# Substitutions in a minibinder against a bacterial GNAT acetyltransferase

The target was a bacterial acetyltransferase of the GNAT family. Its binding site lay mainly on β-strands, where a hydrophobic surface was bordered by charged residues and loops.

Target sequence: MTPMRQPTVFVTDSPEPDDVALISDGLDEFNVLKAGINDRRALAVLVRDPDTQRVVGGLTGRTSLGLLFVDLFYLPSELRGAGLGSEILRQAEDEGRRRGCRTAVLYTISFQAPEFYQRNGWQKFGEIPSNPPGPSRVFMTKDLTELPCRSGTRG

Starting binder, 73 residues: SAMEKWARQLMKVADKLPPEQQAEFLSGFREQLARGVKDPEERKVVFAAIRVAQEYVRRQAERRARSGGGSSQ

Folding the sequences together gives this model.
């Protein structure tokens, strides 16, 4: 195969689906060669209003190769402050554990309360500042193989 | 450059994960950023940086495979 001559590099905010698919397919091929497995599965923890039966919030993500990715997490303001967010996150983590995941990852924006994730046992493991200055991107991780530490706990 | 700074941070983050998970982390992060980064100039920088980090992880995986499989049976 002859190397490409003078490749063009460009940026877009509206990538064509086929262009995104090409990149995703190439990386999936690398993952299969590395691990010999393509085990990507969707995950969601949904909150349903018992009166209307409509989904009003929750968490979406996926698992692959022992990683749990938390993608979207939304809870209407009237449902916040009573521990529901922590329960949703715990259920996502538990499902990741059930699927054999060892590590969970997400990123958030610095004003979206990284403290919430920290209270739930997640740790910051990277941060990329904005340029120009503004909210940074905070990478959070949690080791799913560790049980919560409890004083006086018995097995 | 901004791209180089992003790439270095991504490589540092990936290196903190077990080797078998590093490529998948970058793939998943790319998918999240494709949805979340709206600014055209930031997107240009970020996706170029992800490509550099993916190549870094690929090279390390190849090195590990050669070292781990270097003994013949």
């Amino acid at each position: 195969m002859t190397p490409m001559r003078q490749p063009t590099v460009f940026v877009t905010d509206s990538p064509e689906p086929d262009d995104v698919a090409l990149i995703s397919d190439g990386l999936d091929e690398f993952n299969v060669l590395k691990a010999g497995i393509n085990d990507r599965r969707a995950l969601a923890v949904l909150v349903r209003d018992p009166d209307t039966q409509r989904v009003v919030g929750g968490l979406t993500g996926r698992t692959s190769l022992g990683l749990l990715f938390v993608d979207l997490f939304y809870l209407p303001s009237e449902l916040r402050g009573a521990g529901l967010g922590s329960e949703i996150l715990r259920q996502a983590e538990d499902e990741g554990r059930r699927r054999g995941c060892r590590t969970a990852v997400l990123y958030t924006i610095s004003f979206q309360a990284p403290e919430f994730y920290q209270r739930n046992g997640w740790q910051k493991f990277g941060e990329i500042p904005s340029n120009p200055p503004g909210p940074s991107r905070v990478f959070m991780t949690k080791d799913l193989t560790e049980l919560p530490c409890r004083s006086g706990t018995r097995g | 450059s901004a791209m180089e700074k992003w790439a270095r941070q991504l490589m540092k983050v990936a290196d903190k994960l077990p080797p078998e998970q590093q490529a998948e982390f970058l793939s998943g992060f790319r998918e999240q950023l494709a949805r979340g980064v709206k600014d055209p100039e930031e997107r240009k920088v970020v996706f170029a940086a992800i490509r550099v980090a993916q190549e870094y992880v690929r090279r390390q995986a190849e090195r590990r495979a050669r070292s781990g499989g270097g003994s013949s049976q």

All structures and binding outcomes described here were predicted, and none was measured.

At the start, binder helix 1 lay against target F125, I128 and R137. Helix 2 placed F25, F29 and L33 on the surface formed by target V105, Y107, F125 and F139, and paired its charges with target R40, R62 and D71. Helix 3 added a salt bridge to target R137. Each round modified the running best and was compared with it.

## Round 1: E20->D + E42->G

This pair left computed binding about the same, and the starting design remained the running best. Glycine in helix 3 removed the salt bridge to target R137, while D20 in helix 2 formed one with target R102, where E20 had lacked a stable partner. The binder also shifted, bringing V13 against target G126 and L17 against target F125. Gains may have offset the loss.

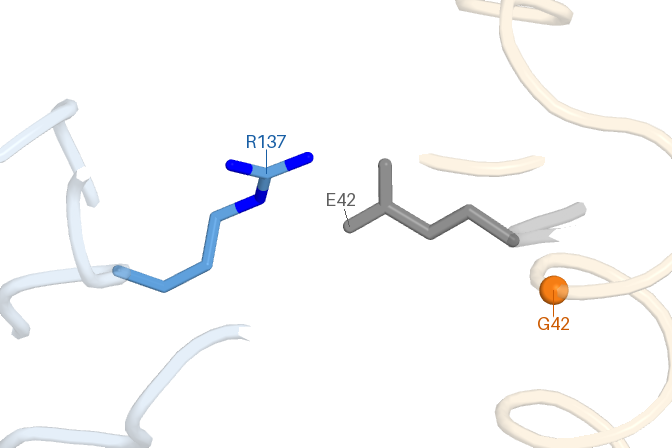
E42->G near target R137, with the old side chain in gray, the new one in orange and the target in blue. In every panel, a dashed line is a polar contact in that particular model; the description keeps to bonds found in a majority of the models.

## Round 2: V13->F + Q21->Y

Predicted affinity fell with these substitutions. V13 in helix 1 had rested on target F125, and Q21 in helix 2 on target L67. The variant could not be placed reliably on the target. Either larger ring might have crowded the interface, but their effects were not separated.

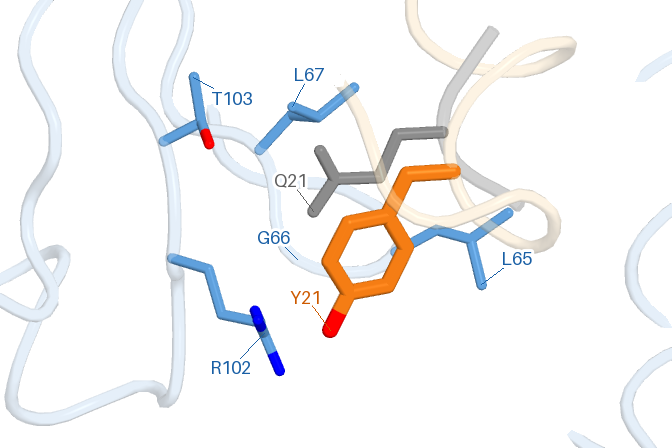
Q21->Y with target L65, G66, L67, R102 and T103.

## Round 3: E31->T

E31->T was predicted to be harmless, but offered no gain and was not kept. The short, neutral threonine in helix 2 gave up salt bridges to target R40 and R62, and binder E24 also lost its bridge to target R40. These charge pairs apparently added little here, perhaps because water competes for them.

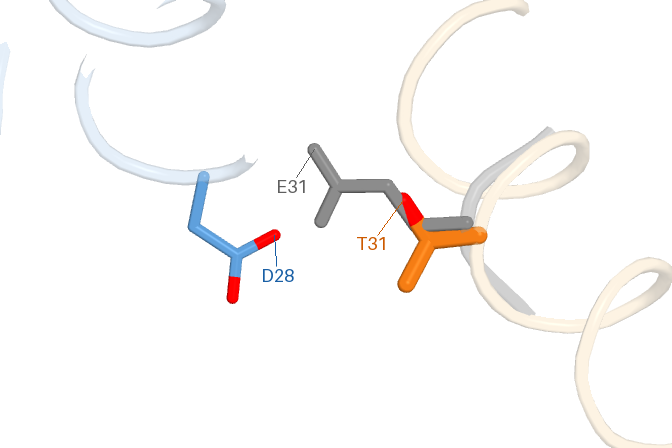
E31->T near target D28, with the old binder laid onto the new pose.

## Round 4: E20->V + R30->L

Computed binding went down sharply with this pair. Neither helix 2 residue had held a steady target contact, and the variant had no dependable binding pose, so contacts did not explain the loss. Replacing two charges with hydrophobic groups may have disturbed the binder itself.

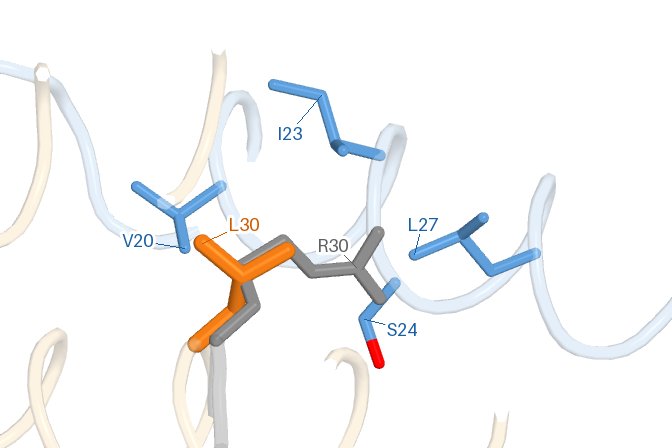
R30->L with target V20, I23, S24 and L27.

## Round 5: W6->F

W6->F was predicted to improve binding greatly, and the variant became the running best. Tryptophan in helix 1 had lain against target I128 and R137. Phenylalanine kept target I128 and reached target F139, while binder V37 settled against target R137. Binder E24 lost its salt bridge to target R40. The smaller, wholly nonpolar ring probably fitted this edge of the hydrophobic surface better.

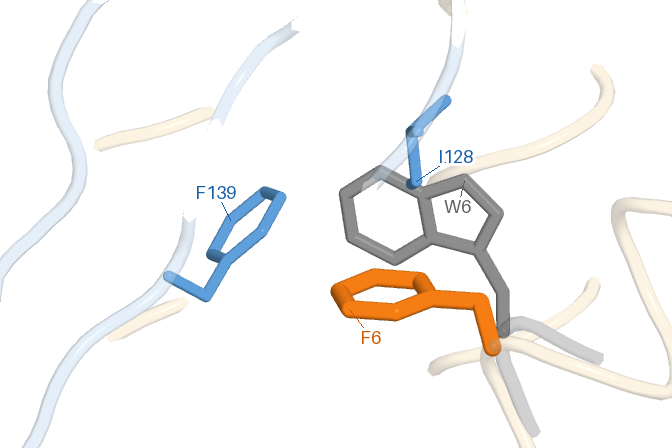
W6->F with target I128 and F139, the old binder superimposed on the new pose.

## Round 6: E24->D

Predicted affinity fell steeply with E24->D. The helix 2 glutamate had hydrogen-bonded to target S64 and lain along target S64, L65 and L67. No reliable pose emerged with aspartate. Since it keeps the charge but is one methylene shorter, reach probably mattered, although its lower helix propensity may have contributed.

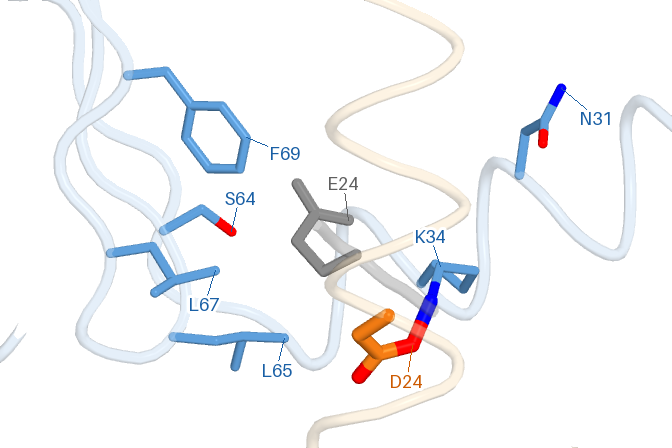
E24->D among target S64, L65, L67 and F69.

## Round 7: R30->Q

Computed binding was essentially unchanged by R30->Q, and the running best stood. Neither side chain engaged the target consistently, though binder F29 gained contact with target Y107. The positive charge at this helix 2 position appeared dispensable.

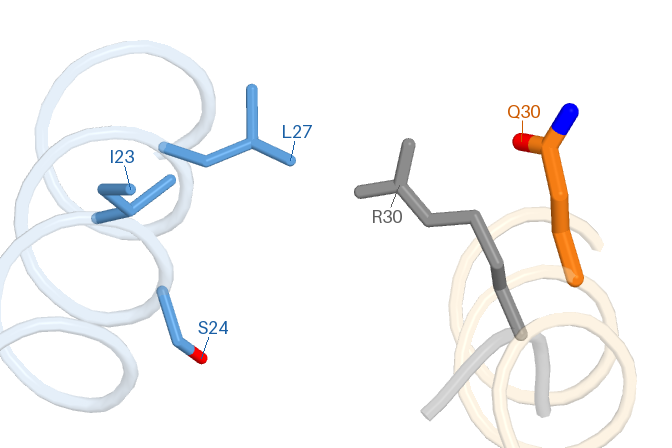
R30->Q near target I23, S24 and L27.

## Round 8: Q21->M

The Q21->M variant was predicted to bind more weakly. Methionine preserved packing against target G66 and L67 and added target R102, while binder Q32 met target D71. However, the glutamine's hydrogen bond to the backbone of target L65 was gone. That polar link to the loop seemed worth more than the extra packing.

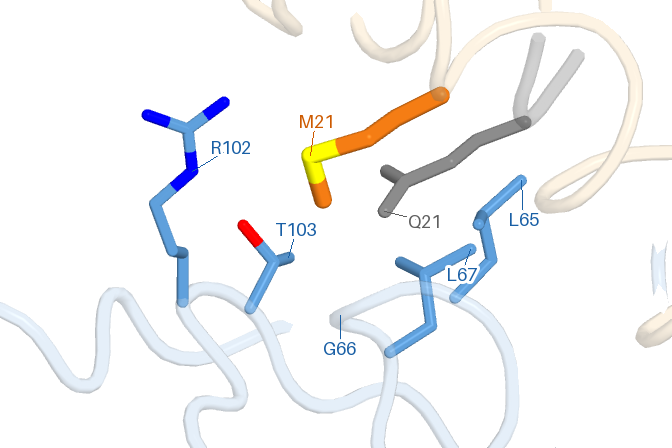
Q21->M beside target L65, G66, L67 and R102.

## Round 9: R30->S

R30->S was predicted to be very harmful. Serine, like arginine, had no lasting target contact, and binder Q21 even gained a hydrogen bond to the backbone of target G66, so the contacts offered no explanation. As glutamine had been tolerated, helix 2 may need a long, helix-favoring residue here.

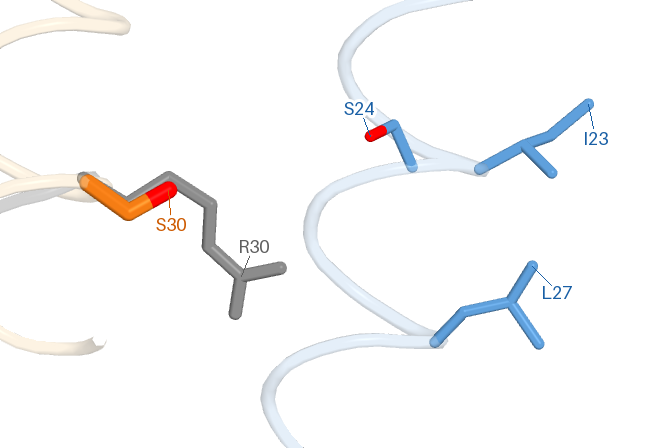
R30->S with target I23, S24 and L27.

## Round 10: E24->H + E41->L

Together these substitutions were predicted to impair binding severely. Histidine still hydrogen-bonded to target S64 and added a bond to its backbone, but lost contact with target L67 along with the negative charge. L41 in helix 3 rested on target N131, which E41 had only grazed, and binder Q32 gained contacts with target D71 and Y107. Given round 6, losing E24 was a plausible cause, though it was not isolated.

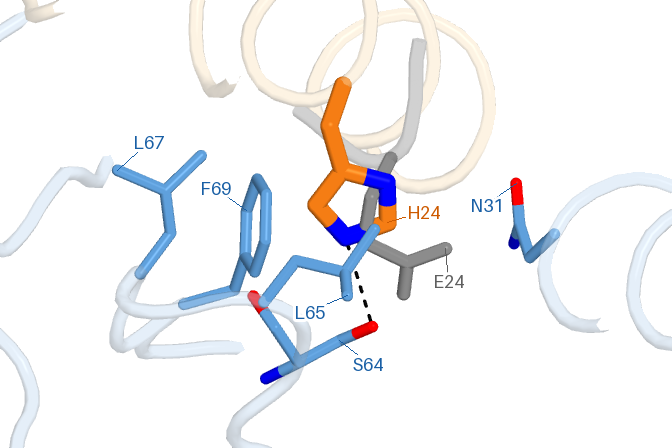
E24->H with target N31, S64, L65, L67 and F69.

## Round 11: R30->V

With R30->V, predicted affinity fell far below that of the running best. Arginine had no stable target contact to lose, yet the variant's placement became uncertain. Valine is β-branched and, like serine, favors helices less than arginine or glutamine, consistent with a structural role for this position.

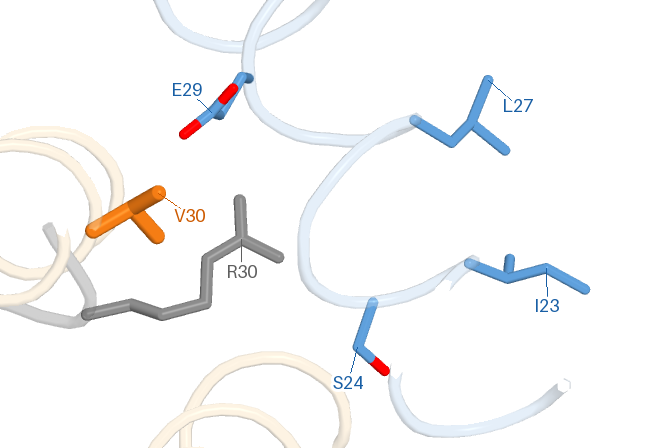
R30->V near target I23, S24, L27 and E29.

## Round 12: E24->S

Computed binding went down greatly with E24->S, and no trustworthy pose was obtained. Serine can form hydrogen bonds, but is uncharged and was probably too short to span target S64, L65 and L67 as glutamate had.

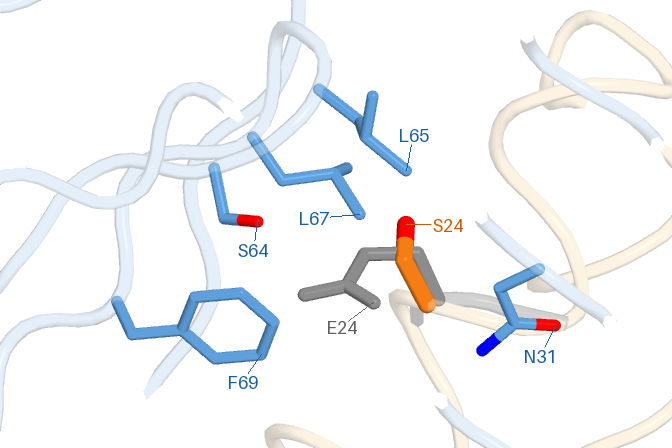
E24->S with target S64, L65, L67 and F69, the variant laid onto the earlier design's pose.

## Round 13: F29->M

Predicted affinity rose with F29->M, which joined W6->F in the running best. The helix 2 phenylalanine had touched target V105, L106, F125 and F139; methionine retained only V105 and F139 of these. Binder Q32 gained packing and a hydrogen bond with target R62. A flexible hydrophobic chain may have let the helix settle better against the strands than a rigid ring did.

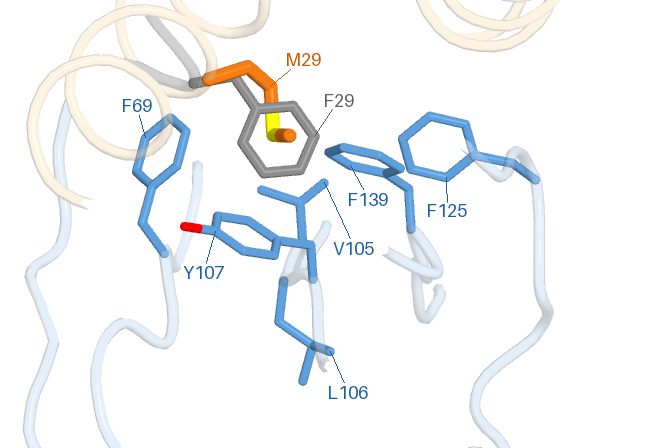
F29->M among target V105, L106, Y107, F125 and F139.

## Round 14: F25->V

The F25->V variant was predicted to bind far more weakly. The helix 2 ring had covered target V105 and F125, whereas valine only brushed target L67, F69 and V105. Binder Q9 lost target F125, and binder Q32 exchanged target R62 for target D71 and Y107. Valine probably left a gap at the hydrophobic center.

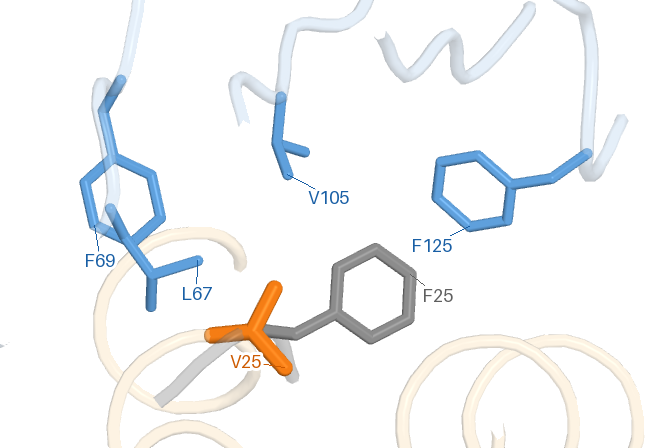
F25->V with target L67, F69, V105 and F125.

## Round 15: L17->V + E31->F

This combination was predicted to be strongly harmful. Binder L17, in the loop after helix 1, had leaned on target T103, and binder E31 had paired with target R40 and R62. The variant could not be positioned with confidence. Shortening the loop residue, putting a bulky ring beside the arginines, or both could have been responsible.

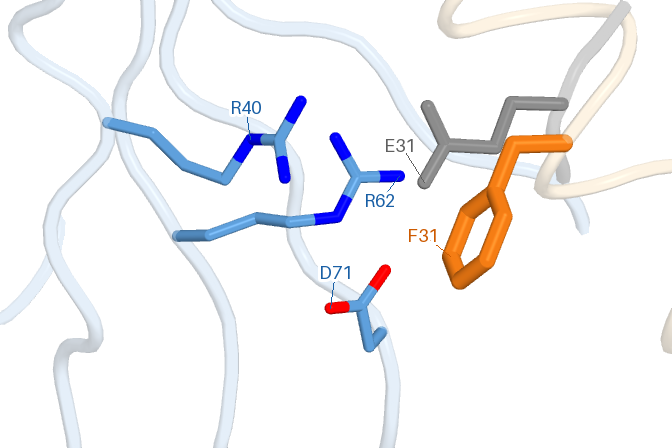
E31->F beside target R40, R62 and D71.

## Round 16: E31->T + Q32->L

Computed binding went down with these helix 2 substitutions. T31 lost the salt bridges to target R40 and R62, although binder E24 took over both. L32 lay against target F69, D71 and Y107 but lacked glutamine's hydrogen bonds to target R62 and the backbone of target V70. The backbone of binder G28 also released target R62. E31->T alone had been neutral in an earlier design, suggesting that leucine or the combined polar losses were costly.

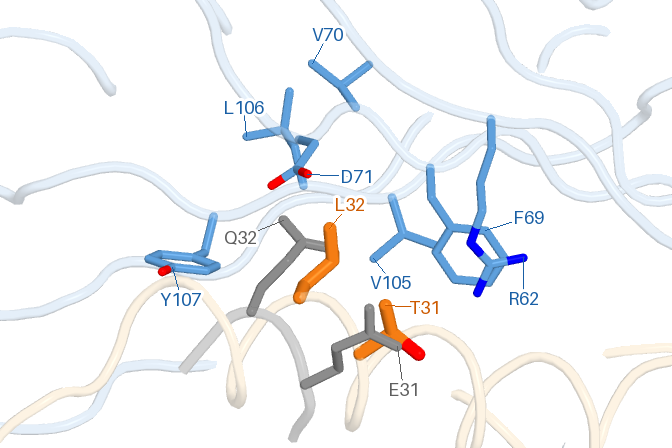
E31->T + Q32->L with target R62, F69, V70, D71 and Y107.

## Round 17: V13->F + Q32->M

This variant was predicted to bind more tightly and became the running best. Where V13 had reached only target F125, F13 also met target V105 and T141. M32 gave up glutamine's hydrogen bonds and lay against target F69 and Y107, aromatic rings that suit methionine. Binder E24 gained a salt bridge to target R62, binder G28 lost its bond to that arginine, and binder M29 moved from target V105 to target F125.

Broader hydrophobic coverage probably outweighed the polar losses, but neither substitution could be credited alone. The result hinted that Q21->Y had been the liability in round 2, although the surrounding sequence differed.

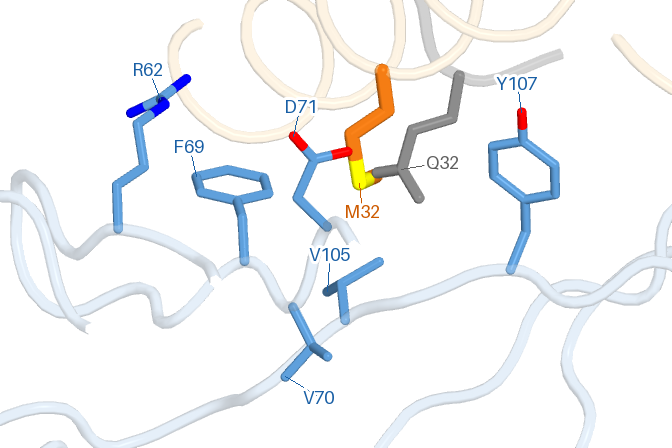
Q32->M among target R62, F69, V70, D71 and Y107.

## Round 18: F25->R

F25->R was predicted to impair binding greatly. Phenylalanine had sat on target V105 and F125, and the arginine variant found no reliable pose. Burying a charge there was probably unfavorable; together with round 14, this suggested a need for both size and nonpolar character.

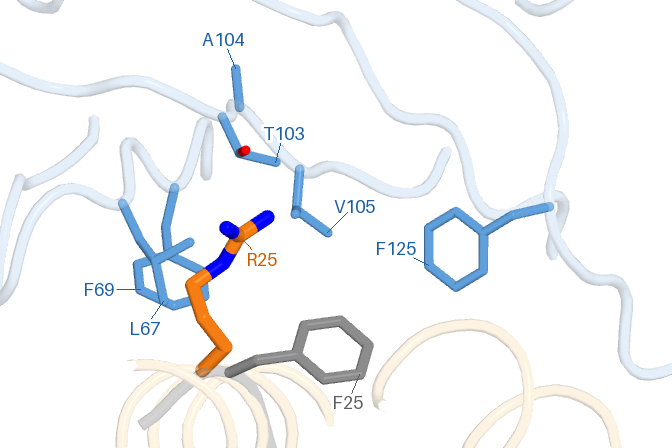
F25->R with target L67, F69, V105 and F125, the variant superimposed on the earlier design's pose.

## The final design and what the predictions favor

The best design overall carried W6->F + V13->F + F29->M + Q32->M. Its interface was modelled with confidence, and its predicted affinity was far above that of the start.

Final sequence: SAMEKFARQLMKFADKLPPEQQAEFLSGMREMLARGVKDPEERKVVFAAIRVAQEYVRRQAERRARSGGGSSQ

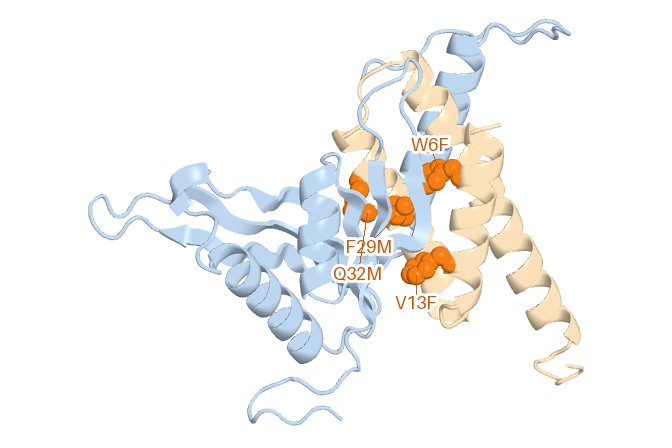
The final complex, with the target in pale blue, the binder in pale orange and side chains that differ from the start as orange spheres.

The predictions favored well-fitted hydrophobic side chains across the target's strands. Binder F6 covered target I128 and F139, while binder F13 and F25 shared target V105 and F125. Flexible methionines at binder positions 29 and 32, with L33, covered target F69, Y107, F125 and F139. Larger was not always better: phenylalanine outperformed tryptophan at position 6, and methionine outperformed phenylalanine at 29.

Around this core, they favored long polar side chains: binder Q21 for the backbone of target L65, and binder E24 for target S64 and R62. Binder position 30 accepted arginine or glutamine, and in the final model R30 paired with target D28. Binder E31, R35 and E42 supplied further salt bridges, though those of E31 and E42 appeared replaceable in the starting design and R35 was never varied.

The predictions argued against a small or charged residue at binder position 25, replacing the glutamate at 24, removing the amide at 21, and a short or hydrophobic residue at 30.